Designing a nanobody against a Kitasatospora DUF7674 family protein

The surface to be covered on this target, a DUF7674 family protein from Kitasatospora, is mostly helical, with a short stretch of loop. It mixes aromatic and aliphatic side chains with polar and charged ones, several of them acidic.

Target sequence: MSRPDWVERLFSVDPILGEDDADLGITLLLARIGTNFSSNIHSIPRESQREILGIAEEVLESGDEEEKAAIATGFLEEILKAWDEGFDLKSLWEFVGPRSRSFCLDWNEFSGVASPEWMHQGQ

Starting nanobody sequence: QVQLQESGGGLVQAGGSLRLSCAKSGRTDDIVKDGWFRQAPGKEREFVAAIRNLGGSTNYADSVKGRFTILRDKGMNTAYLQMNSLEPEDTAVYYCAAARFDSSGYRLIYFWGQGTQVTVSS

This is the structural model for those sequences.
Amino acid sequence: MSRPDWVERLFSVDPILGEDDADLGITLLLARIGTNFSSNIHSIPRESQREILGIAEEVLESGDEEEKAAIATGFLEEILKAWDEGFDLKSLWEFVGPRSRSFCLDWNEFSGVASPEWMHQGQ
Amino acid sequence: QVQLQESGGGLVQAGGSLRLSCAKSGRTDDIVKDGWFRQAPGKEREFVAAIRNLGGSTNYADSVKGRFTILRDKGMNTAYLQMNSLEPEDTAVYYCAAARFDSSGYRLIYFWGQGTQVTVSS
């Protein structure tokens, strides 16, 4: 099954995000991208951080139902898991688009995680 | 769209165990997360546990970590809350919850069961 173009765009931003794995469904592949992104954030230039998060926002805006679910519950949710474990999401929040921000707040509420004030601010 | 029905509540002695069940019916194929919440008399509803349907990762309130376990069946039509080492402070009405995305694809809609009473006597 071929991947949507935006998945290939994600991998092309920085090789540290990894490579496609045909044995994974798209949501689990995006979770792995989220893990590689958060775990290696200091090796990713700020411009690339903005681009990666911008692609996620584009998918939430323009993707079909399956693509939106995959980027949200794979990539964004994995970043939130990393944040719970100490990842510095605050420093990137300016790159997180409005739809991505809304998902983060909703997921924290359902998961019982308090959203700090800086997650409510911006843009 | 989706209906949730809790069962398994009751009266139990401190130190005891109960297992709550949450049967889901209706449109269940796009549920992304299952959870349990509780409400004690005179208090606000509080989070207990959640499980991500894809990948199966879990999250727990600090007050129940190590004592409670959220589980689901293979078809993900039933979620469970295994409650061990129960304390009087766990006395509450327990609600199961499920979440799916709304038509925008990134906002969550929550569905709630009717609740089941758990009473822990000292």
């Amino acid at each position: 099954m071929s991947r949507p173009d935006w998945v290939e765009r994600l991998f092309s931003v920085d090789p540290i995000l990894g490579e496609d794995d045909a044995d994974l469904g798209i949501t689990l592949l995006l979770a792995r991208i989220g893990t590689n992104f958060s775990s290696n954030i200091h090796s990713i230039p700020r411009e690339s951080q903005r681009e990666i998060l911008g692609i996620a926002e584009e998918v939430l805006e323009s993707g079909d139902e399956e693509e939106k679910a995959a980027i949200a519950t794979g990539f964004l949710e994995e970043i939130l898991k990393a944040w719970d474990e100490g990842f510095d999401l605050k420093s990137l929040w300016e790159f997180v688009g409005p739809r991505s921000r809304s998902f983060c707040l909703d997921w924290n509420e359902f998961s019982g995680v308090a959203s700090p004030e800086w997650m409510h601010q911006g843009q | 769209q989706v209906q949730l029905q809790e069962s398994g509540g009751g009266l139990v002695q401190a130190g005891g165990s109960l297992r709550l069940s949450c049967a889901k019916s209706g449109r269940t194929d796009d549920i992304v997360k299952d959870g349990w919440f509780r409400q004690a008399p005179g208090k606000e509803r509080e989070f207990v546990a959640a499980i991500r349907n894809l990948g199966g990762s879990t999250n727990y309130a600090d007050s129940v970590k190590g004592r409670f376990t959220i589980l689901r069946d293979k078809g993900m039509n039933t979620a469970y809350l295994q409650m061990n080492s129960l304390e009087p402070e766990d006395t509450a009405v327990y609600y199961c919850a499920a979440a799916r995305f709304d038509s925008s694809g990134y906002r969550l809609i929550y569905f709630w069961g009717q609740g089941t009473q758990v009473t822990v006597s000292s």

All structures and binding effects here are computed rather than measured, and may be mistaken. Residues are numbered sequentially along each chain, not by an antibody scheme. The starting nanobody, which is the best design so far until another beats it, cannot be placed reliably on the target.

Design 1. Does R52Y, in the binder's CDR2 loop, leave the predicted affinity intact? Prediction: No, affinity drops. A flexible, positive side chain gives way to a neutral ring. The charge may be useful against this acidic target, but neither version has a dependable pose to confirm that, and R52 stays.

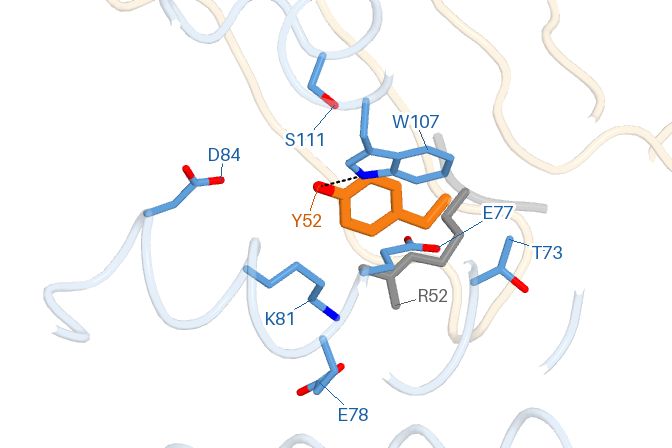
R52Y is shown with the old side chain in gray, the new one in orange and target residues, including E77, D84 and W107, in blue. Throughout, dashed lines are the polar contacts of just the one model drawn; the text follows the consensus of the predictions, so the two can differ.

Design 2. Would you expect G35K, in CDR1, to help this binder engage the target? Prediction: No, it should hinder engagement. Lysine puts a long, charged side chain where there was none. Crowding is one possible cause, though the contacts are uncertain before and after.

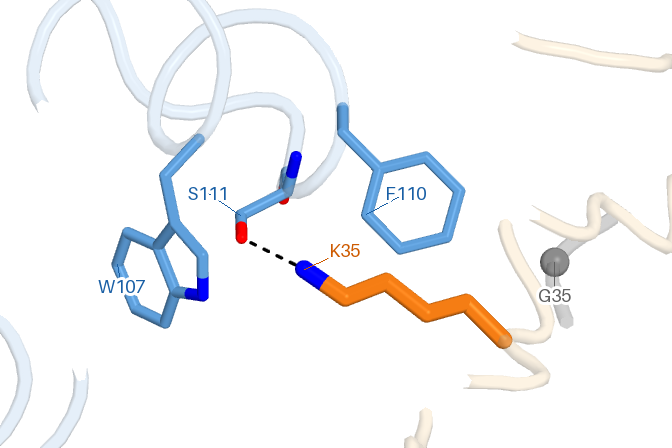
G35K is shown with target residues W107, F110 and S111.

Design 3. Does N59D, in the binder's CDR2, compromise recognition of the target? Prediction: Yes, recognition is compromised. Aspartate keeps roughly the shape of asparagine but gains a negative charge and loses a hydrogen bond donor. Without a settled pose, the two effects cannot be told apart.

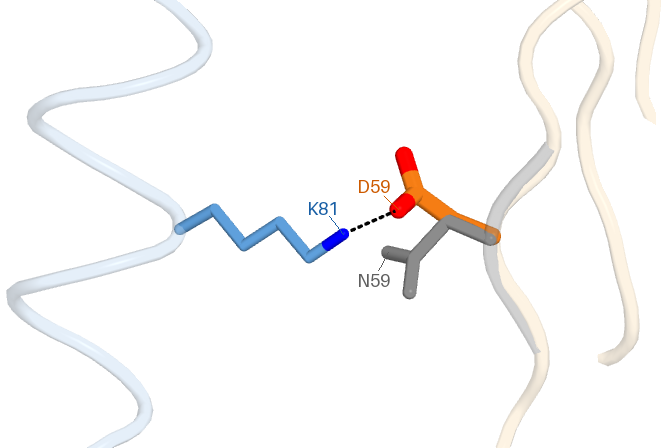
N59D appears with target K81, the old binder laid onto the new pose.

Design 4. Could D34S, in the binder's CDR1, weaken the interaction with the target? Prediction: Unlikely; it should stay similar. Trading the negative charge for a small hydroxyl group leaves the binder's placement unresolved, and the change is not kept.

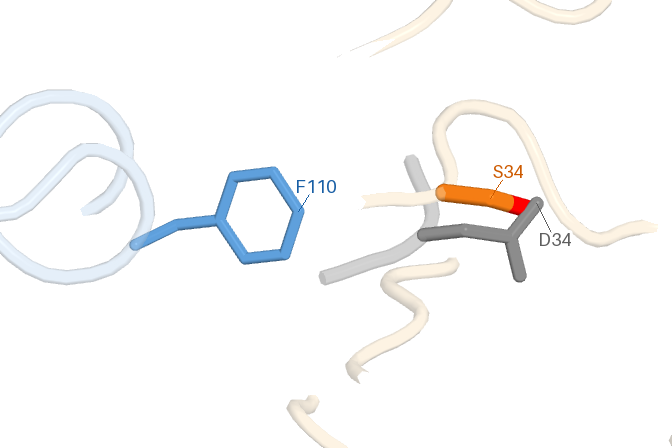
D34S is shown with target F110.

Design 5. Would you expect Y106S, in CDR3, to loosen this binder's hold on the target? Prediction: Yes, it loosens. Serine retains a hydroxyl but gives up the ring and its reach. No reliable contacts explain the loss, which suggests that a hydroxyl alone is not enough.

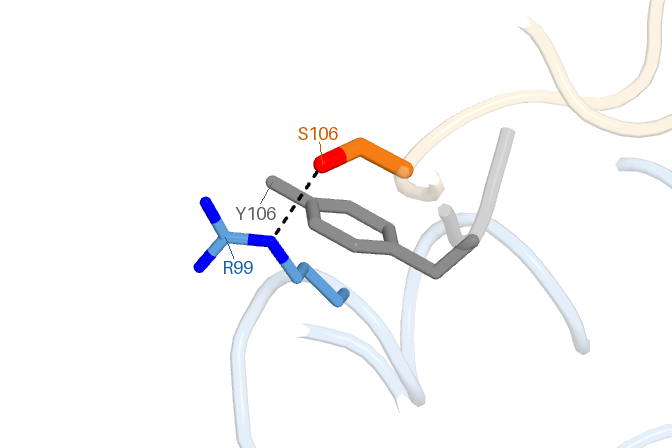
Y106S appears with target R99, the old binder overlaid on the new pose.

Design 6. Is Y106M an upgrade over the best design so far for predicted binding? Prediction: No, it's a downgrade. Methionine gives this CDR3 position a flexible, nonpolar chain. The pose remains uncertain, but greasiness alone does not seem to replace tyrosine.

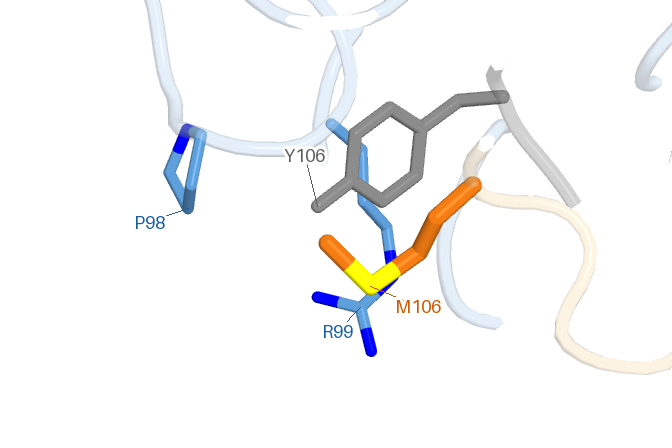
Y106M appears with target P98 and R99, the old binder laid onto the new pose.

Design 7. Does Y106W leave the binder's computed affinity intact? Prediction: No, affinity drops. Tryptophan is aromatic and can donate a hydrogen bond, but it is bulkier and holds its donor elsewhere. Shape may therefore matter, although there is no trustworthy interface to check.

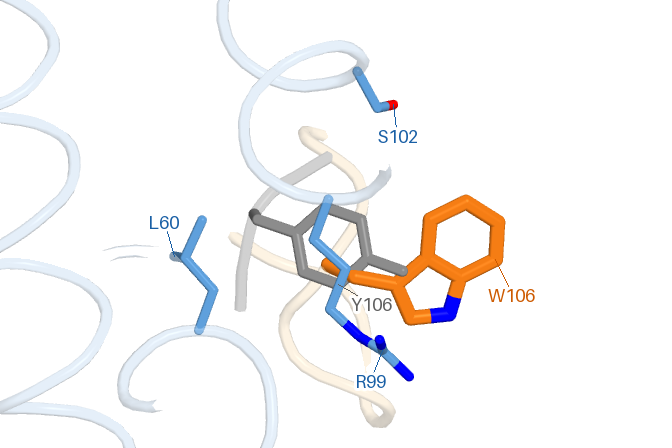
Y106W is shown with target L60, R99 and S102.

Design 8. Would you expect D34V to help this binder engage the target? Prediction: No, engagement seems unaffected. The binder still has no clear placement, and D34 stays. Since nonpolar valine fares like serine and aspartate, this CDR1 position appears tolerant, at least in the starting sequence.

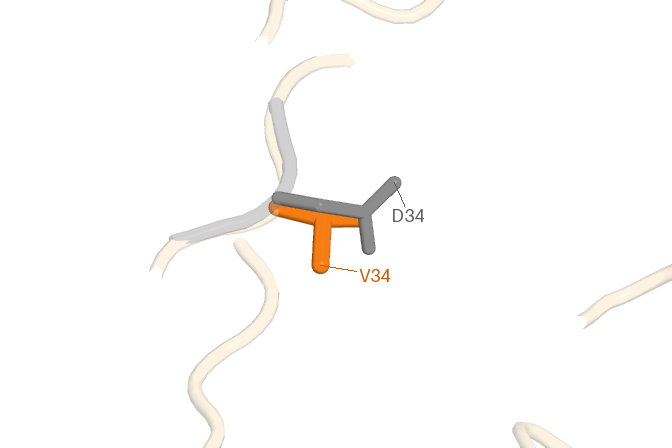
D34V appears with the old binder laid onto the new pose and no target residue near enough to draw.

Design 9. Does Y106K, in the binder's CDR3, compromise recognition of the target? Prediction: Yes, recognition suffers. Lysine offers length and a positive charge in place of the ring. Its partners are unknown, but the target's overall acidity apparently does not make up for losing tyrosine.

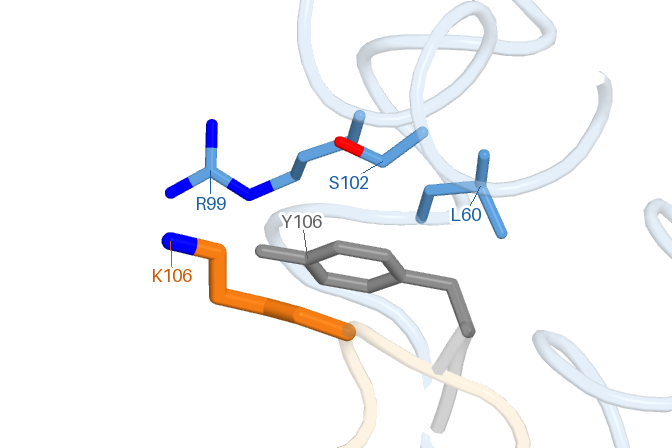
Y106K is drawn with target L60, R99 and S102.

Design 10. Could Y106I weaken the binder's interaction with the target? Prediction: Yes, it likely weakens it. Isoleucine branches close to the backbone and has neither a flat face nor a polar tip. Any of these differences could count, and the modelled complex is too uncertain to say which.

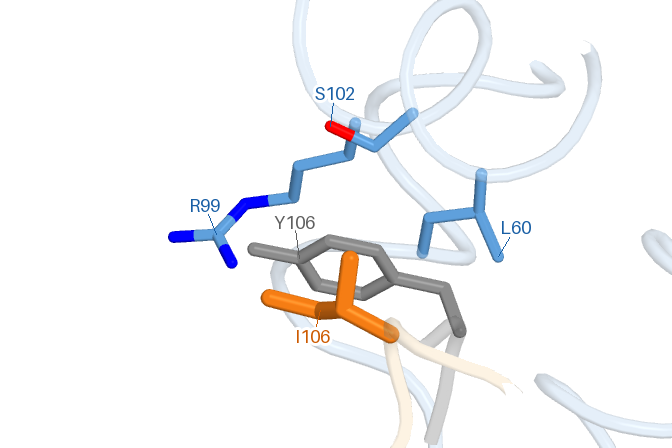
Target L60, R99 and S102 are shown with the binder's Y106I.

Design 11. Would you expect Y106F to loosen this binder's hold on the target? Prediction: Yes, it loosens. Phenylalanine keeps the ring and removes only the hydroxyl. Together with the serine result, this suggests that the position benefits from both, though no dependable contacts show why.

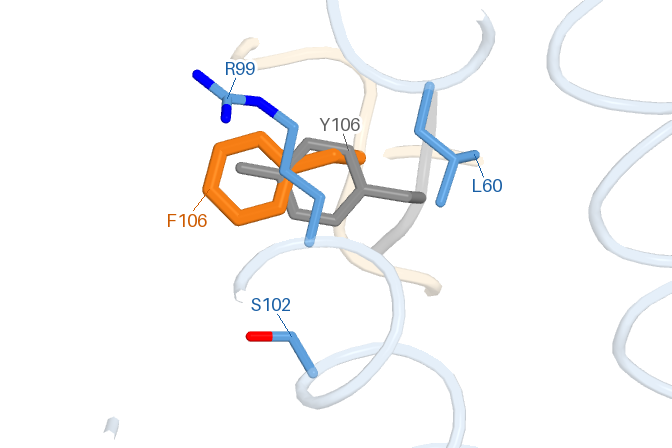
Y106F is shown with target L60, R99 and S102.

Design 12. For modelled binding, is Y106L an upgrade over the best design so far? Prediction: No, it's a downgrade. Leucine moves the branch farther from the binder's backbone than isoleucine does, yet also loses. The pose is still unsettled, but branch position alone seems an unlikely explanation.

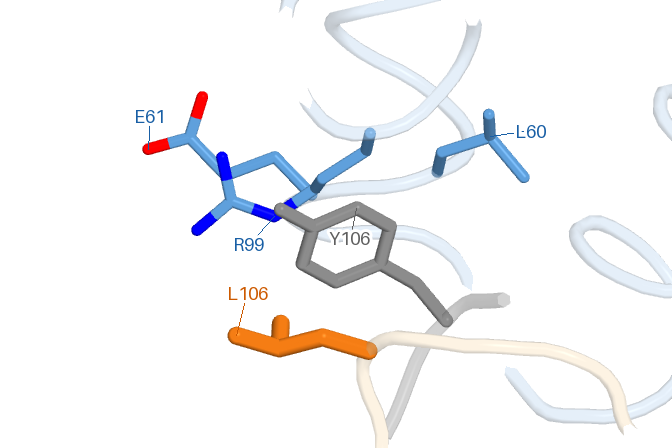
Y106L appears with target L60, E61 and R99, the old binder overlaid on the new pose.

Design 13. Does G35E, in CDR1, leave the binder's predicted affinity intact? Prediction: No, affinity drops. Long side chains of either charge now do worse than glycine. Limited room or a need for backbone flexibility would fit both results, though no reliable pose supports either idea.

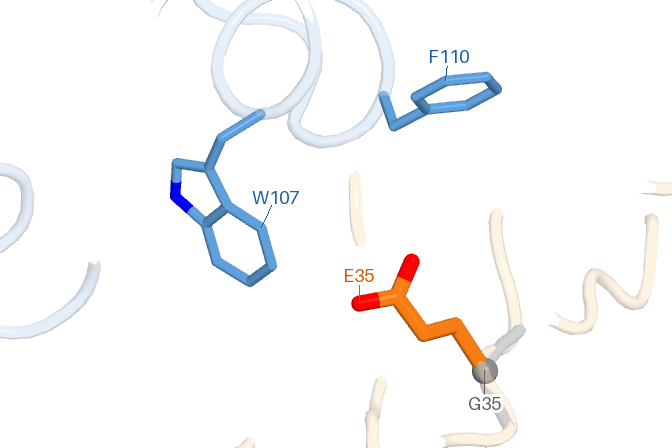
G35E appears with target W107 and F110, the old binder laid onto the new pose.

Design 14. Would you expect A99V, in CDR3, to help this binder engage the target? Prediction: No, engagement seems unaffected. A little more nonpolar bulk appears to be tolerated, but it does not settle the binder's position, and A99 stays.

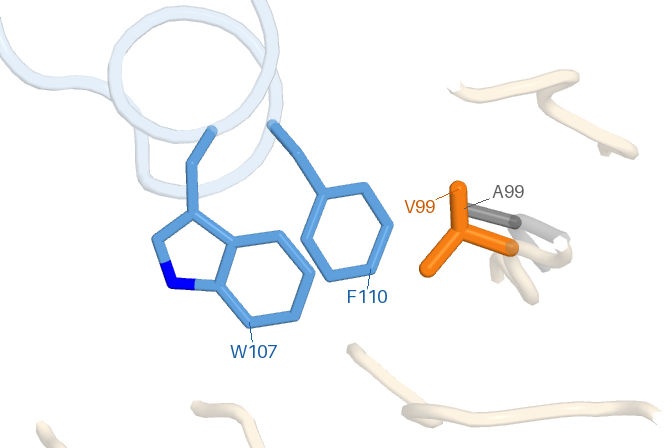
A99V is shown with target W107 and F110.

Design 15. Does Y106Q compromise the binder's recognition of the target? Prediction: Yes, recognition is compromised. Glutamine can form hydrogen bonds but has no ring. Contacts remain unresolved, yet every replacement here fits a preference for tyrosine's hydroxyl-tipped ring. The starting nanobody is still the best design so far.

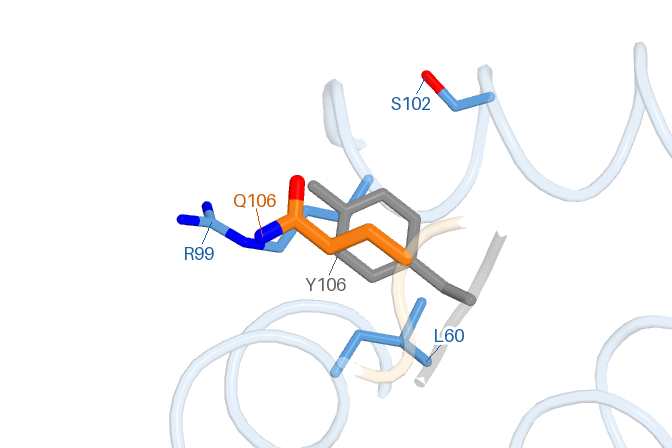
Y106Q is drawn with target L60, R99 and S102.

Design 16. Could Y110F, in the binder's CDR3, weaken the interaction with the target? Prediction: Unlikely; it should strengthen it greatly. Where the tyrosine version has no reliable placement, the binder now takes a defined position, with its F110 resting against the target's E109 and F110. Only a hydroxyl is removed, so a plausible inference is that the ring can nestle here without the cost of burying a polar group. Y110F is carried forward in the new best design so far.

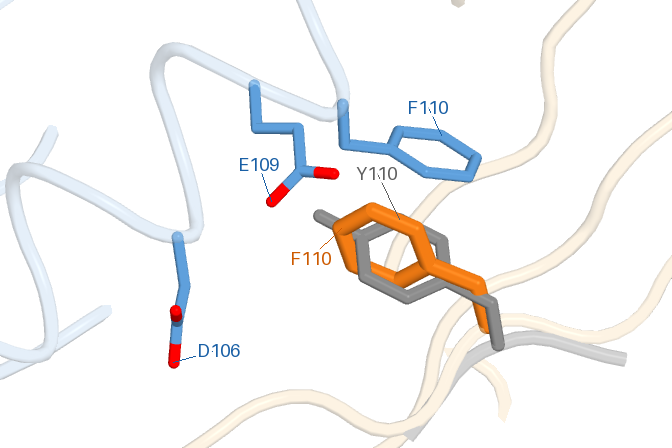
The binder's Y110F is shown with target D106, E109 and F110.

Design 17. Would you expect K33Q, added in CDR1, to loosen this binder's hold on the target? Prediction: No, it tightens it considerably. Like the lysine before it, Q33 lies against target W107 and F110 and hydrogen bonds to target S111, so its own contacts do not explain the gain. Elsewhere, binder V32 now touches target T73. Binder R52 loses its hydrogen bond to the backbone of target T73, but gains a salt bridge to target D84 and contact with target W107. A neutral amide may sit more comfortably than a charge beside the aromatic rings, letting nearby residues settle. The change is kept.

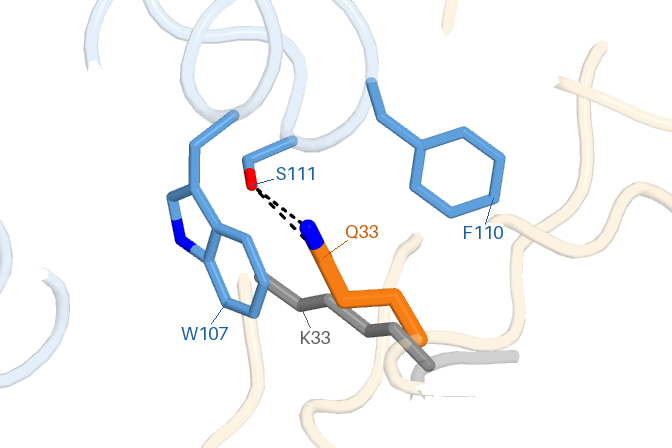
K33Q is shown with target W107, F110 and S111.

The best design overall is K33Q/Y110F, which has a confidently modelled interface and is predicted to bind far better than the starting nanobody.

Final sequence: QVQLQESGGGLVQAGGSLRLSCAKSGRTDDIVQDGWFRQAPGKEREFVAAIRNLGGSTNYADSVKGRFTILRDKGMNTAYLQMNSLEPEDTAVYYCAAARFDSSGYRLIFFWGQGTQVTVSS

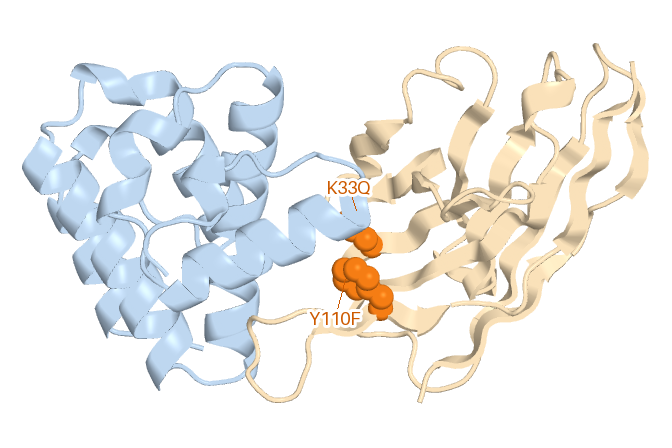
The whole final complex is shown with the target in pale blue, the binder in pale orange and the K33Q/Y110F side chains as orange spheres.

What does this target want from a binder? The predictions favor a largely uncharged cover over its aromatic W107 and F110. Binder Q33, F37, A97, A99 and F110 gather around target F110, while binder V32, Q33, R52 and L108 meet target W107. The large predicted gains come from phenylalanine rather than tyrosine at binder position 110, and glutamine rather than lysine at 33.

Around that patch, the model pairs positive side chains with the target's acids: binder R52 with target E77 and D84, and binder R107 with target D106. Binder N59 hydrogen bonds to the backbone of target S111, binder Y106 lies against target L60, R99 and S102, and binder F101 meets target A69, A72, T73 and F103. The roles of binder F101 and R107 rest on the modelled structure alone, since neither is varied.

The predictions favor keeping the binder's R52, N59, Y106 and G35, and avoiding tyrosine at 52, aspartate at 59, even close relatives of tyrosine at 106, and long charged side chains at 35. The changes tried at 34 and 99 make little difference. These last preferences are more tentative, because they come from designs whose position on the target is uncertain.